# Side-chain swaps in a nanobody against a bacterial NUDIX protein

## Sequences and site

The target, a bacterial NUDIX domain-containing protein: MKKLSAGIVLYRMDDPAPVSGSPLRVLLVHPGGPFWAKKDLGAWSIPKGEYAPDQDARAAALRELGEETGLALADADLIPLGEVTQSGGKIVTAWAAEHDFDVDTLVSNTFELAWPKGTPPRTFPEVDRAQWFEPGEARRKVVTAQAAFIDRLIARLRASGHDITDPVVPDTTG

The starting nanobody: QVQLVESGGGLVQAGGSLRLSCAASGSISSFPLAGWYRQAPGKQRELVAAINSFDLLFYADSVKGRFTLSRDNAKNTVYLQMNSLKPEDTAVYYCNVFSSGQYWGQGTQVTVSS

Predicted complex (target, then binder):
Amino acid sequence: MKKLSAGIVLYRMDDPAPVSGSPLRVLLVHPGGPFWAKKDLGAWSIPKGEYAPDQDARAAALRELGEETGLALADADLIPLGEVTQSGGKIVTAWAAEHDFDVDTLVSNTFELAWPKGTPPRTFPEVDRAQWFEPGEARRKVVTAQAAFIDRLIARLRASGHDITDPVVPDTTG
Amino acid sequence: QVQLVESGGGLVQAGGSLRLSCAASGSISSFPLAGWYRQAPGKQRELVAAINSFDLLFYADSVKGRFTLSRDNAKNTVYLQMNSLKPEDTAVYYCNVFSSGQYWGQGTQVTVSS
Repeated sequence: MKKLSAGIVLYRMDDPAPVSGSPLRVLLVHPGGPFWAKKDLGAWSIPKGEYAPDQDARAAALRELGEETGLALADADLIPLGEVTQSGGKIVTAWAAEHDFDVDTLVSNTFELAWPKGTPPRTFPEVDRAQWFEPGEARRKVVTAQAAFIDRLIARLRASGHDITDPVVPDTTG
Repeated sequence: QVQLVESGGGLVQAGGSLRLSCAASGSISSFPLAGWYRQAPGKQRELVAAINSFDLLFYADSVKGRFTLSRDNAKNTVYLQMNSLKPEDTAVYYCNVFSSGQYWGQGTQVTVSS
């Protein structure tokens, strides 16, 4: 049985737009715990979580956004972004949603770890921070396979009429 | 309840390879943290490798480049591929997961002869 994960690419359009890019910003979350606290490039993820094969992936994506960030979305129009396969064979299915989020209000589940060696167990958040990124930086920060979701979001937003400049995803509407 | 069963230990000559398996059973939906520890006689248990819910990996410096932690989602199993084994890798290896609490396997002996 494959491990399935579903997640949300939360995005917003900043005003004003930067000169050399778009106003598009995407929300990424960062892993907590002592081993990964200082990991940066390739260490961020869209909010996502595992779900059982008999569960609806879209519903799981919305649930996991709430569990990882505290943000509860209603039945919003979501943009399907398809699947990616991460190293180790985990399949991540994602949707995009337009919604602002105050990263300072982040709420996360926790875990315990006895680290450093010989110390009592300490509690760590599964997600220790969230941040908005422009697309170029988001591609560098996120787990490598997930960069495809950013490209797909840009393509979908352009098809719906948004003016987004991105050097990785050429604008072919012209 | 989570139960963990390690397998794959044994005797191997230096430079050889072993693959440890940790099969989880019981009511498990996810592992926000899973890994392998080892304990040599007279020493404290030490972390060898770990994987988190982001699928990011940690390796102790003594094993980097030689050991690989991986997951088989279909079998609910975590593996430790140990290559280029050294006598100092001799230890009991324990699987450890966090899922609503911390769980340990019974351990599997790895012995690396000169």

Residues are numbered sequentially along each chain, not by an antibody scheme. All structures and reported effects come from computational prediction, and none has been measured.

The site on the target includes an aromatic and aliphatic patch (Phe35, Trp36, Phe111 and Leu113), a recess lined by Val29, His30, Pro31, Ser45 and Val127, and charged residues such as Lys48, Glu50, Glu64, Lys90 and Glu126. The starting nanobody covers the patch with parts of all three CDRs and places a CDR2 phenylalanine in the recess.

Each mutant is built from the reference, meaning the best design so far, and is compared with it.

## CDR1 and its surroundings

The first mutant is L33D+N52S. In the nanobody, Leu33 of CDR1 lies against target Trp36, Phe111 and Leu113, while Asn52 of CDR2 rests on Trp36. The predicted change in binding is a large decrease, and the starting design remains the reference. No reliable pose emerges for the mutant. A carboxylate is probably costly to bury among hydrophobic side chains, although the shorter serine may also contribute.

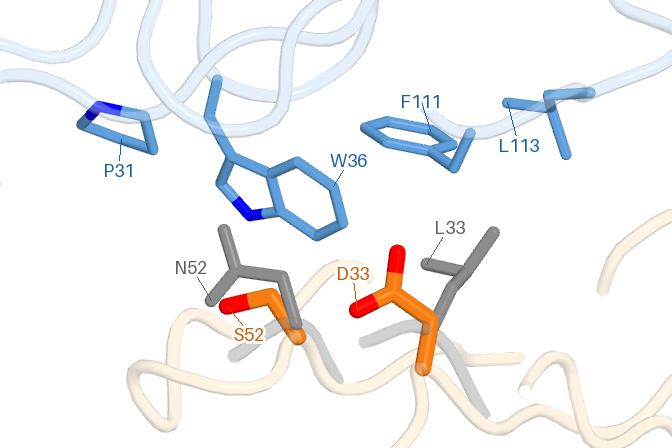
L33D+N52S laid onto the earlier pose near target Trp36, Phe111 and Leu113, with old side chains gray, new ones orange and target residues blue. Dashes in these pictures mark polar contacts in a single prediction; the text counts only contacts that most of the models share.

P32A replaces a CDR1 proline that only grazes target Glu126. For binding to the target, this swap is predicted to be beneficial, and the mutant becomes the reference. Ala32 now packs against Glu126. Hydrogen bonds also appear from nanobody Ser53 to that glutamate and from framework Tyr37 to the backbone of target Ala114. Removing the proline ring may let the loop settle closer and the neighboring residues adjust.

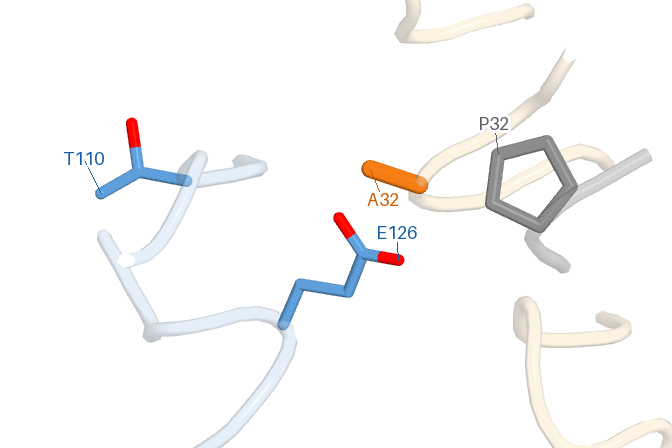
P32A beside target Thr110 and Glu126.

## CDR2 at the recess and the aromatic patch

F54I changes the CDR2 phenylalanine that contacts target Val29, His30, Pro31, Ser45 and Val127. Per the model, it probably impairs recognition of the target severely, and it is dropped. The complex cannot be placed with confidence. Isoleucine is hydrophobic too, but its short, branched shape is unlikely to fill the space that a flat ring occupies.

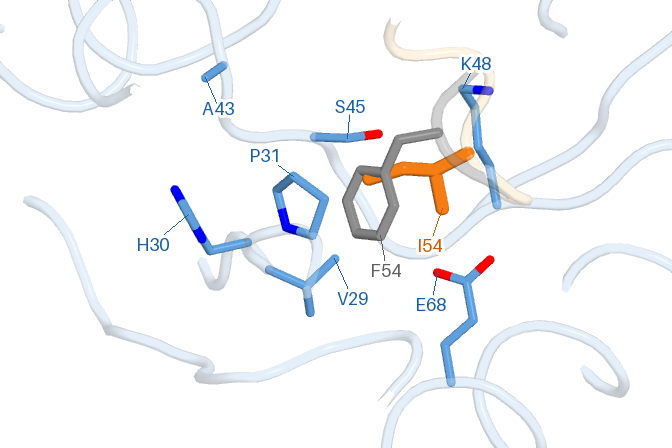
F54I among target Val29, His30, Pro31 and Ser45.

F54Y adds a hydroxyl to the same ring in the recess. Predicted binding shows a large decrease, so Phe54 stays. Tyr54 still touches target Val29, Ser45 and Val127, reaches Lys48 and forms a hydrogen bond with Glu68. However, it leaves His30 and Pro31, and the bond from nanobody Tyr37 to target Ala114 disappears. The hydroxyl seems to shift the ring out of its seat, at a cost that the new hydrogen bond does not repay.

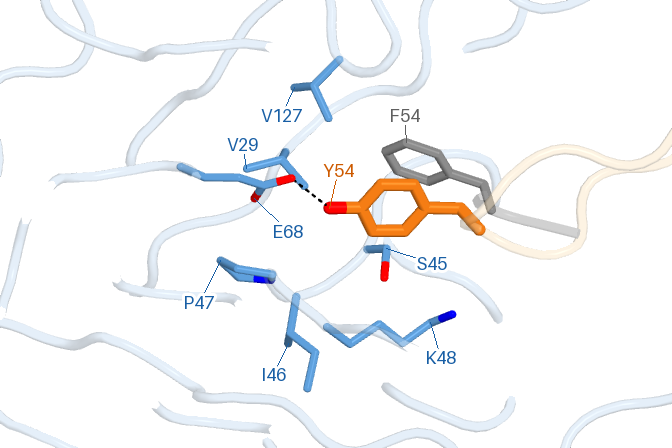
F54Y with target Val29, Ser45, Lys48, Glu68 and Val127.

F58D alters another CDR2 phenylalanine, which in the reference lies against target Phe35 and Trp115. The swap is computed to be very harmful to binding and is not retained. Asp58 touches Trp36 instead, while nanobody Leu33 picks up Phe35 and Tyr37 picks up Trp115.

In this rearranged interface, the framework loses both the Tyr37 hydrogen bond and a salt bridge from Glu46 to target Lys117, and nanobody Arg45 comes close to that like-charged lysine. A small, charged side chain is probably a poor substitute for a ring that sits against aromatic residues.

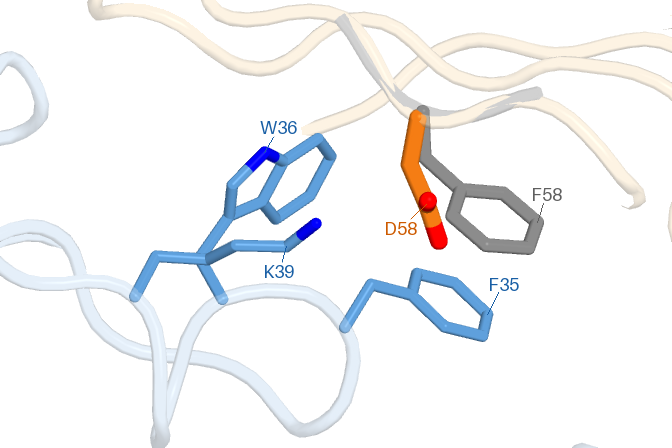
F58D near target Phe35, Trp36 and Lys39, with the old nanobody laid onto the new pose.

## Contacts around target Trp36 and Lys90

S30K+N52I pairs a swap at CDR1 Ser30, which brushes target Glu64 and Glu67, with one at Asn52, which sits on target Trp36. According to the model, the pair probably weakens recognition a great deal, and the reference is unchanged. There is no trustworthy pose to inspect. Lysine might seem suited to the nearby glutamates, but any benefit could be masked if the branched isoleucine crowds Trp36. The two effects cannot be separated.

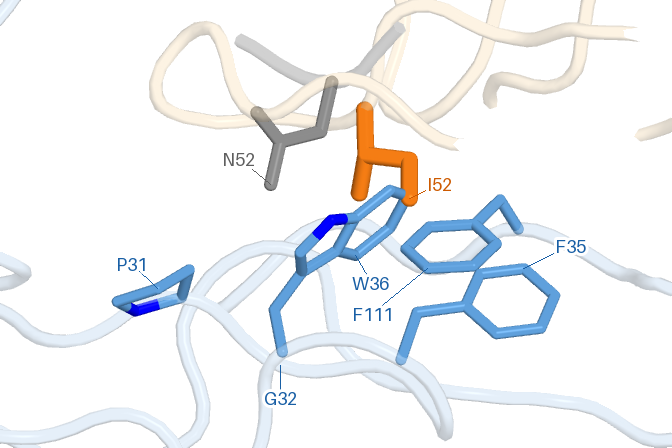
N52I near target Pro31, Phe35 and Trp36, with the mutant laid onto the earlier pose.

L33I+F98M changes two nanobody residues that share target Phe111. Leu33 also touches Trp36 and Leu113, and Phe98 of CDR3 also touches Glu112. The computed effect on binding is a decrease, so neither swap is kept. Ile33 holds Trp36 and Phe111 but trades Leu113 for Phe35, while Met98 contacts only Leu113.

Nanobody Leu56 moves from target Pro31 to Ala43, and Phe58 gains Trp36. The hydrogen bonds from nanobody Tyr37 and Ser53 are lost. Keeping both positions hydrophobic may be what preserves a pose, with the altered shapes fitting less well.

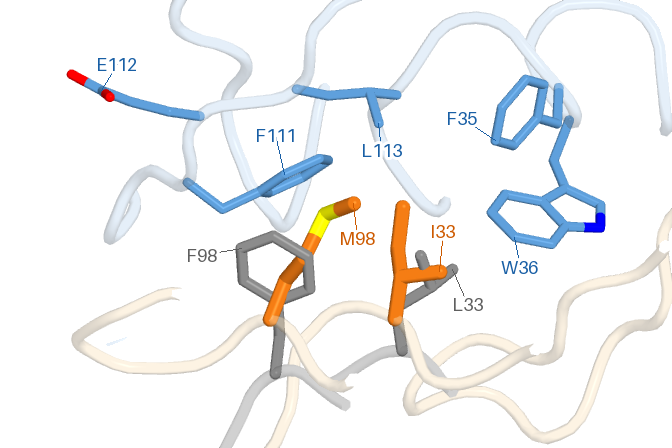
L33I+F98M against target Phe35, Trp36, Phe111, Glu112 and Leu113, with the old nanobody laid onto the new pose.

D55Y+L56V affects adjacent CDR2 residues. Asp55 forms a salt bridge with target Lys90 while lying near the like-charged Glu50, and Leu56 packs against target Pro31 and Trp36. For binding, the combination is predicted to be highly detrimental, and it is discarded. The model finds no convincing arrangement of the two chains. Tyrosine cannot form the salt bridge and valine has less reach than leucine, so either swap could be responsible.

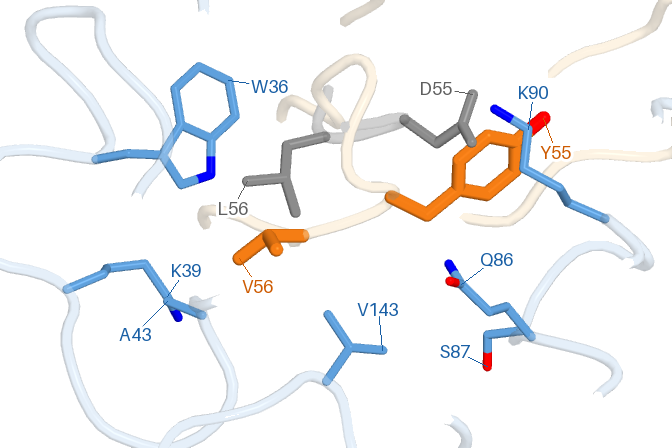
D55Y+L56V near target Trp36, Ala43, Gln86 and Lys90.

F54L returns to the nanobody ring held between target Val29, His30, Pro31, Ser45 and Val127. In the prediction, leucine most likely disrupts recognition badly, and Phe54 is again retained. The pose is too uncertain to assign contacts. Since leucine branches farther from the backbone than isoleucine and fares similarly, the missing ring is a likelier explanation than the position of the branch.

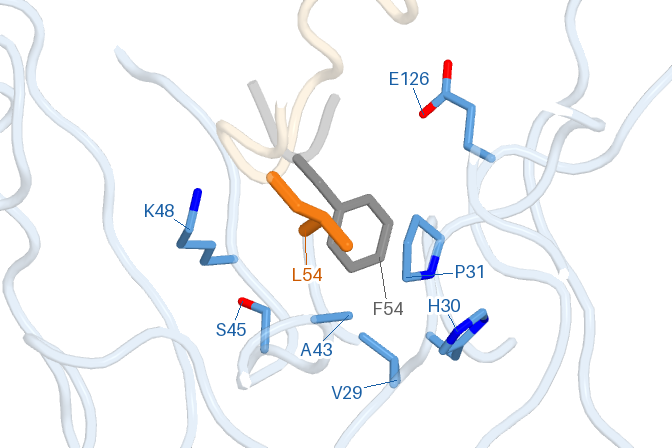
F54L among target Val29, His30, Pro31 and Ser45.

A50S+D55Q modifies nanobody Ala50, which makes only glancing contact with target Trp36, and Asp55, the partner of target Lys90. The modelled change in binding is a large drop, and the reference stands. No dependable pose is obtained. Glutamine would ease any repulsion from target Glu50, but it also gives up the salt bridge. Both mutants that neutralize Asp55 fare poorly, which suggests that its charge matters, although each carries a second swap.

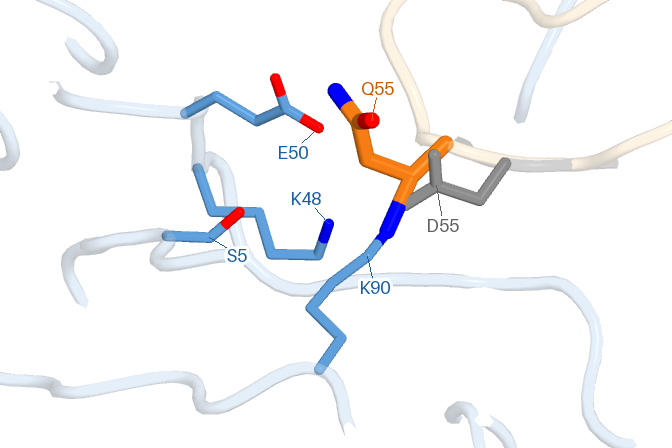
D55Q with target Lys48, Glu50 and Lys90.

L33R+N52M revisits the two nanobody residues that meet at target Trp36, where Leu33 also covers Phe111 and Leu113. These swaps are expected to be very damaging to binding and are not carried forward. The placement of the mutant is unresolved. Arginine, like the earlier aspartate, brings a charge to a hydrophobic surface, and both new side chains may be too long for the space.

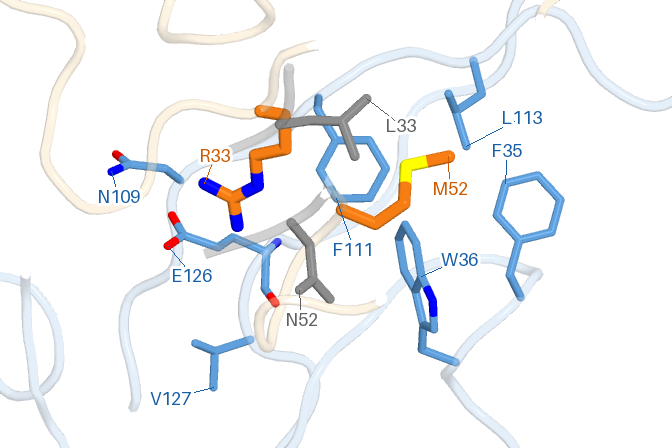
L33R+N52M laid onto the earlier pose near target Phe35, Trp36, Phe111 and Leu113.

L33P+Q102R combines another swap at Leu33, on the same three target residues, with one at CDR3 Gln102, which scarcely reaches target Glu112. Per the model, recognition is probably much poorer, so the reference is kept. The prediction does not settle on a pose. Proline shortens the side chain and removes a backbone hydrogen-bond donor, which could disturb both the packing and the local fold. The role of Arg102 is unknown.

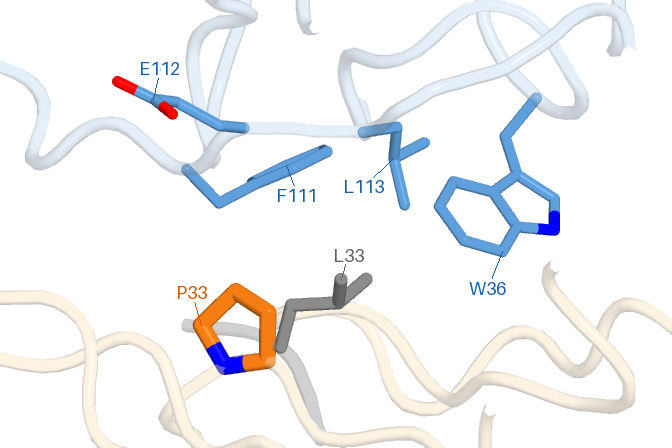
L33P near target Trp36, Phe111 and Leu113, with the mutant laid onto the earlier pose.

F54W+L56I changes the two CDR2 residues that flank target Pro31, with Phe54 in the recess and Leu56 extending to Trp36. A large decrease in binding is predicted, and the mutant is set aside. It has no well-defined pose. Tryptophan may be too large for a recess that appears not to suit even tyrosine, though isoleucine at position 56 could share the blame.

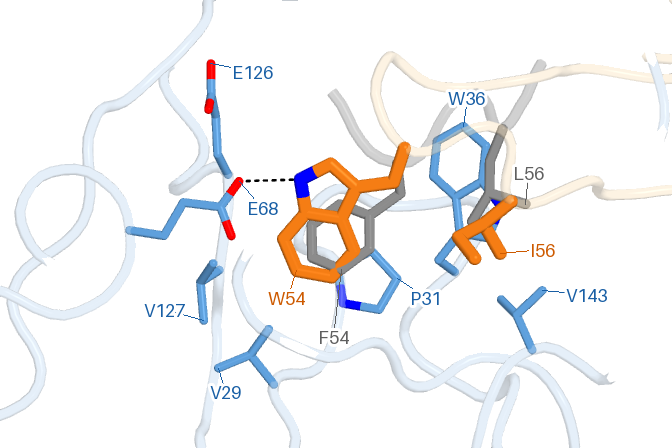
F54W+L56I near target Val29, Pro31, Trp36 and Val127.

N52G+F58M removes the nanobody side chain that rests on target Trp36 and replaces the ring that lies against Phe35 and Trp115. For binding to the target, the pair is computed to be strongly unfavorable, and it is not adopted. Contacts cannot be read reliably. Glycine may loosen CDR2 while methionine offers less flat surface, plausibly thinning the cover over the aromatic patch from two sides.

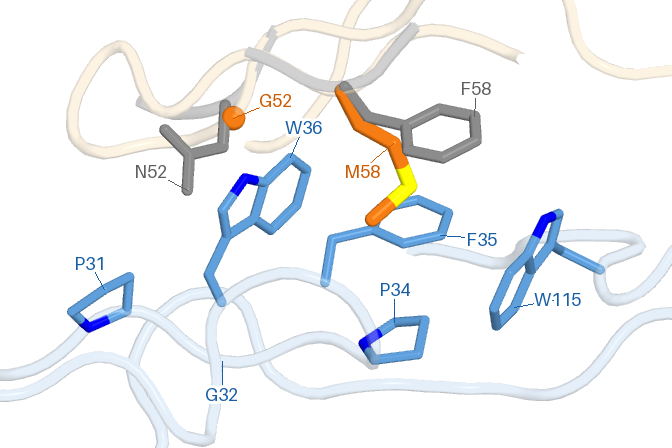
N52G+F58M laid onto the earlier pose near target Phe35, Trp36 and Trp115.

## CDR3 and the target's glutamates

F98R+S100K lies entirely in CDR3. Phe98 packs against target Phe111 and Glu112, whereas Ser100 has no persistent contact. Per the model, this mutant probably enhances recognition of the target, and it becomes the reference, with Ala32 retained. Arg98 forms a hydrogen bond to the backbone of Glu112 and lies against Leu113. Lys100 finds no steady partner.

Framework Asn73 and Ala74 gain hydrogen bonds to the backbones of target Gly88 and Met1, respectively, and nanobody Leu56 gains Ala43. Nanobody Leu33 loses target Phe111, and the bonds from Tyr37 and Ser53 disappear. Arginine may suit this spot because it can both pack and donate hydrogen bonds, whereas the methionine tried earlier only packs. Neither swap is tested alone, so the gain belongs to the pair.

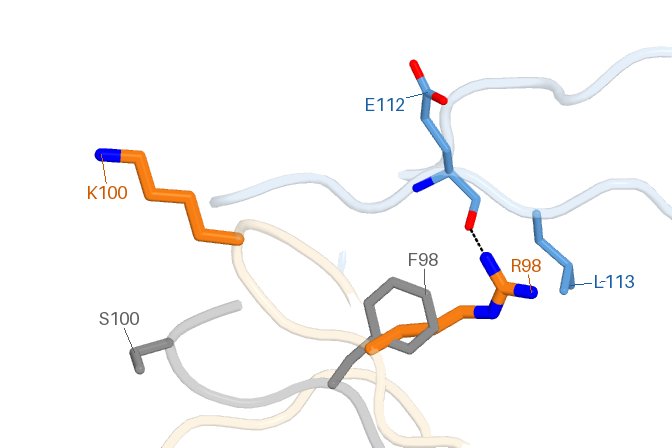
F98R+S100K near target Glu112 and Leu113, with the old nanobody laid onto the new pose.

S53R+G101E changes CDR2 Ser53, now in only faint contact with target Lys48 and Lys90, and CDR3 Gly101, which has no lasting contact. The predicted change in binding is an increase, making this mutant the reference. Arg53 forms salt bridges with target Glu64 and Glu126, while Glu101 makes no consistent contact.

Nanobody Ser29 gains a hydrogen bond to target Glu50, Leu33 regains Phe111, and Ser99 pairs backbone to backbone with Glu112. The framework loses the Arg71 salt bridge to Glu50 and the Asn73 bond to Gly88. A long cationic side chain reaching acidic residues is the likeliest explanation, although an indirect effect of Glu101 cannot be excluded.

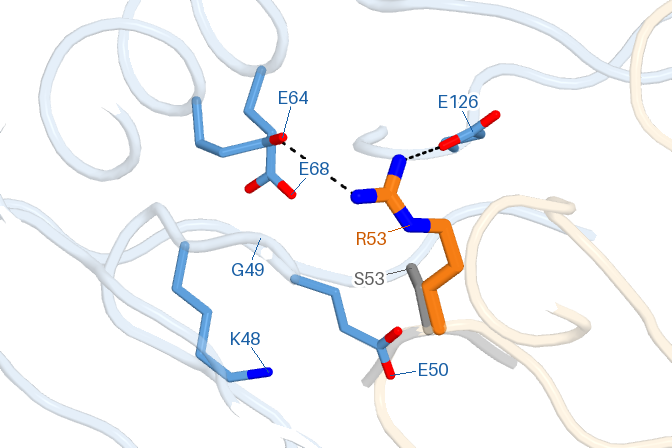
S53R with target Lys48, Glu50, Glu64 and Glu126.

## The resulting interface

The best design overall carries P32A+S53R+F98R+S100K+G101E. It is predicted to bind far better than the starting nanobody, and its interface is modelled with confidence.

Its sequence: QVQLVESGGGLVQAGGSLRLSCAASGSISSFALAGWYRQAPGKQRELVAAINRFDLLFYADSVKGRFTLSRDNAKNTVYLQMNSLKPEDTAVYYCNVRSKEQYWGQGTQVTVSS

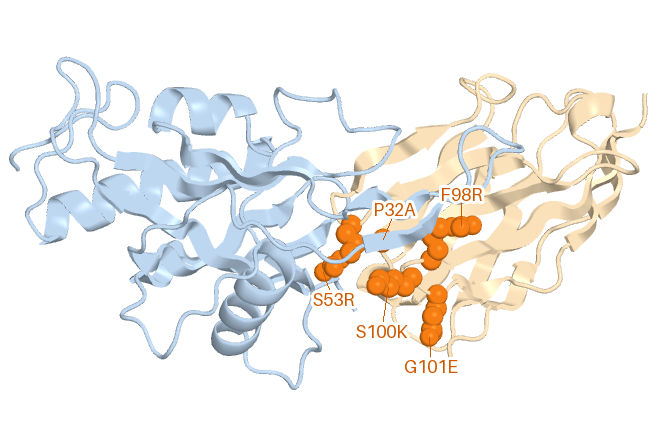
The whole complex, with the target pale blue, the nanobody pale orange and the side chains that differ from the start as orange spheres.

The predictions favor a binder that keeps a closely fitted hydrophobic center. The clearest preference is for phenylalanine at nanobody position 54, in the recess around target Val29, Pro31 and Val127, where aliphatic and hydroxyl-bearing replacements fare much worse. Phe58 supplies a ring for target Phe35 and Trp115. Leu33, Asn52 and Leu56 surround target Trp36, although the evidence for these three comes only from paired swaps.

Around that center, the predictions favor alanine over proline at nanobody position 32 and polar side chains with specific partners. Asp55 pairs with target Lys90, Arg53 with Glu64 and Glu126, and Arg98 with the backbone of Glu112. Nanobody Lys100 and Glu101 have no demonstrated role of their own. The changes to avoid, on these predictions, are placing charge on the aromatic patch, neutralizing Asp55, and reshaping a well-seated hydrophobic side chain, even by a swap that looks conservative.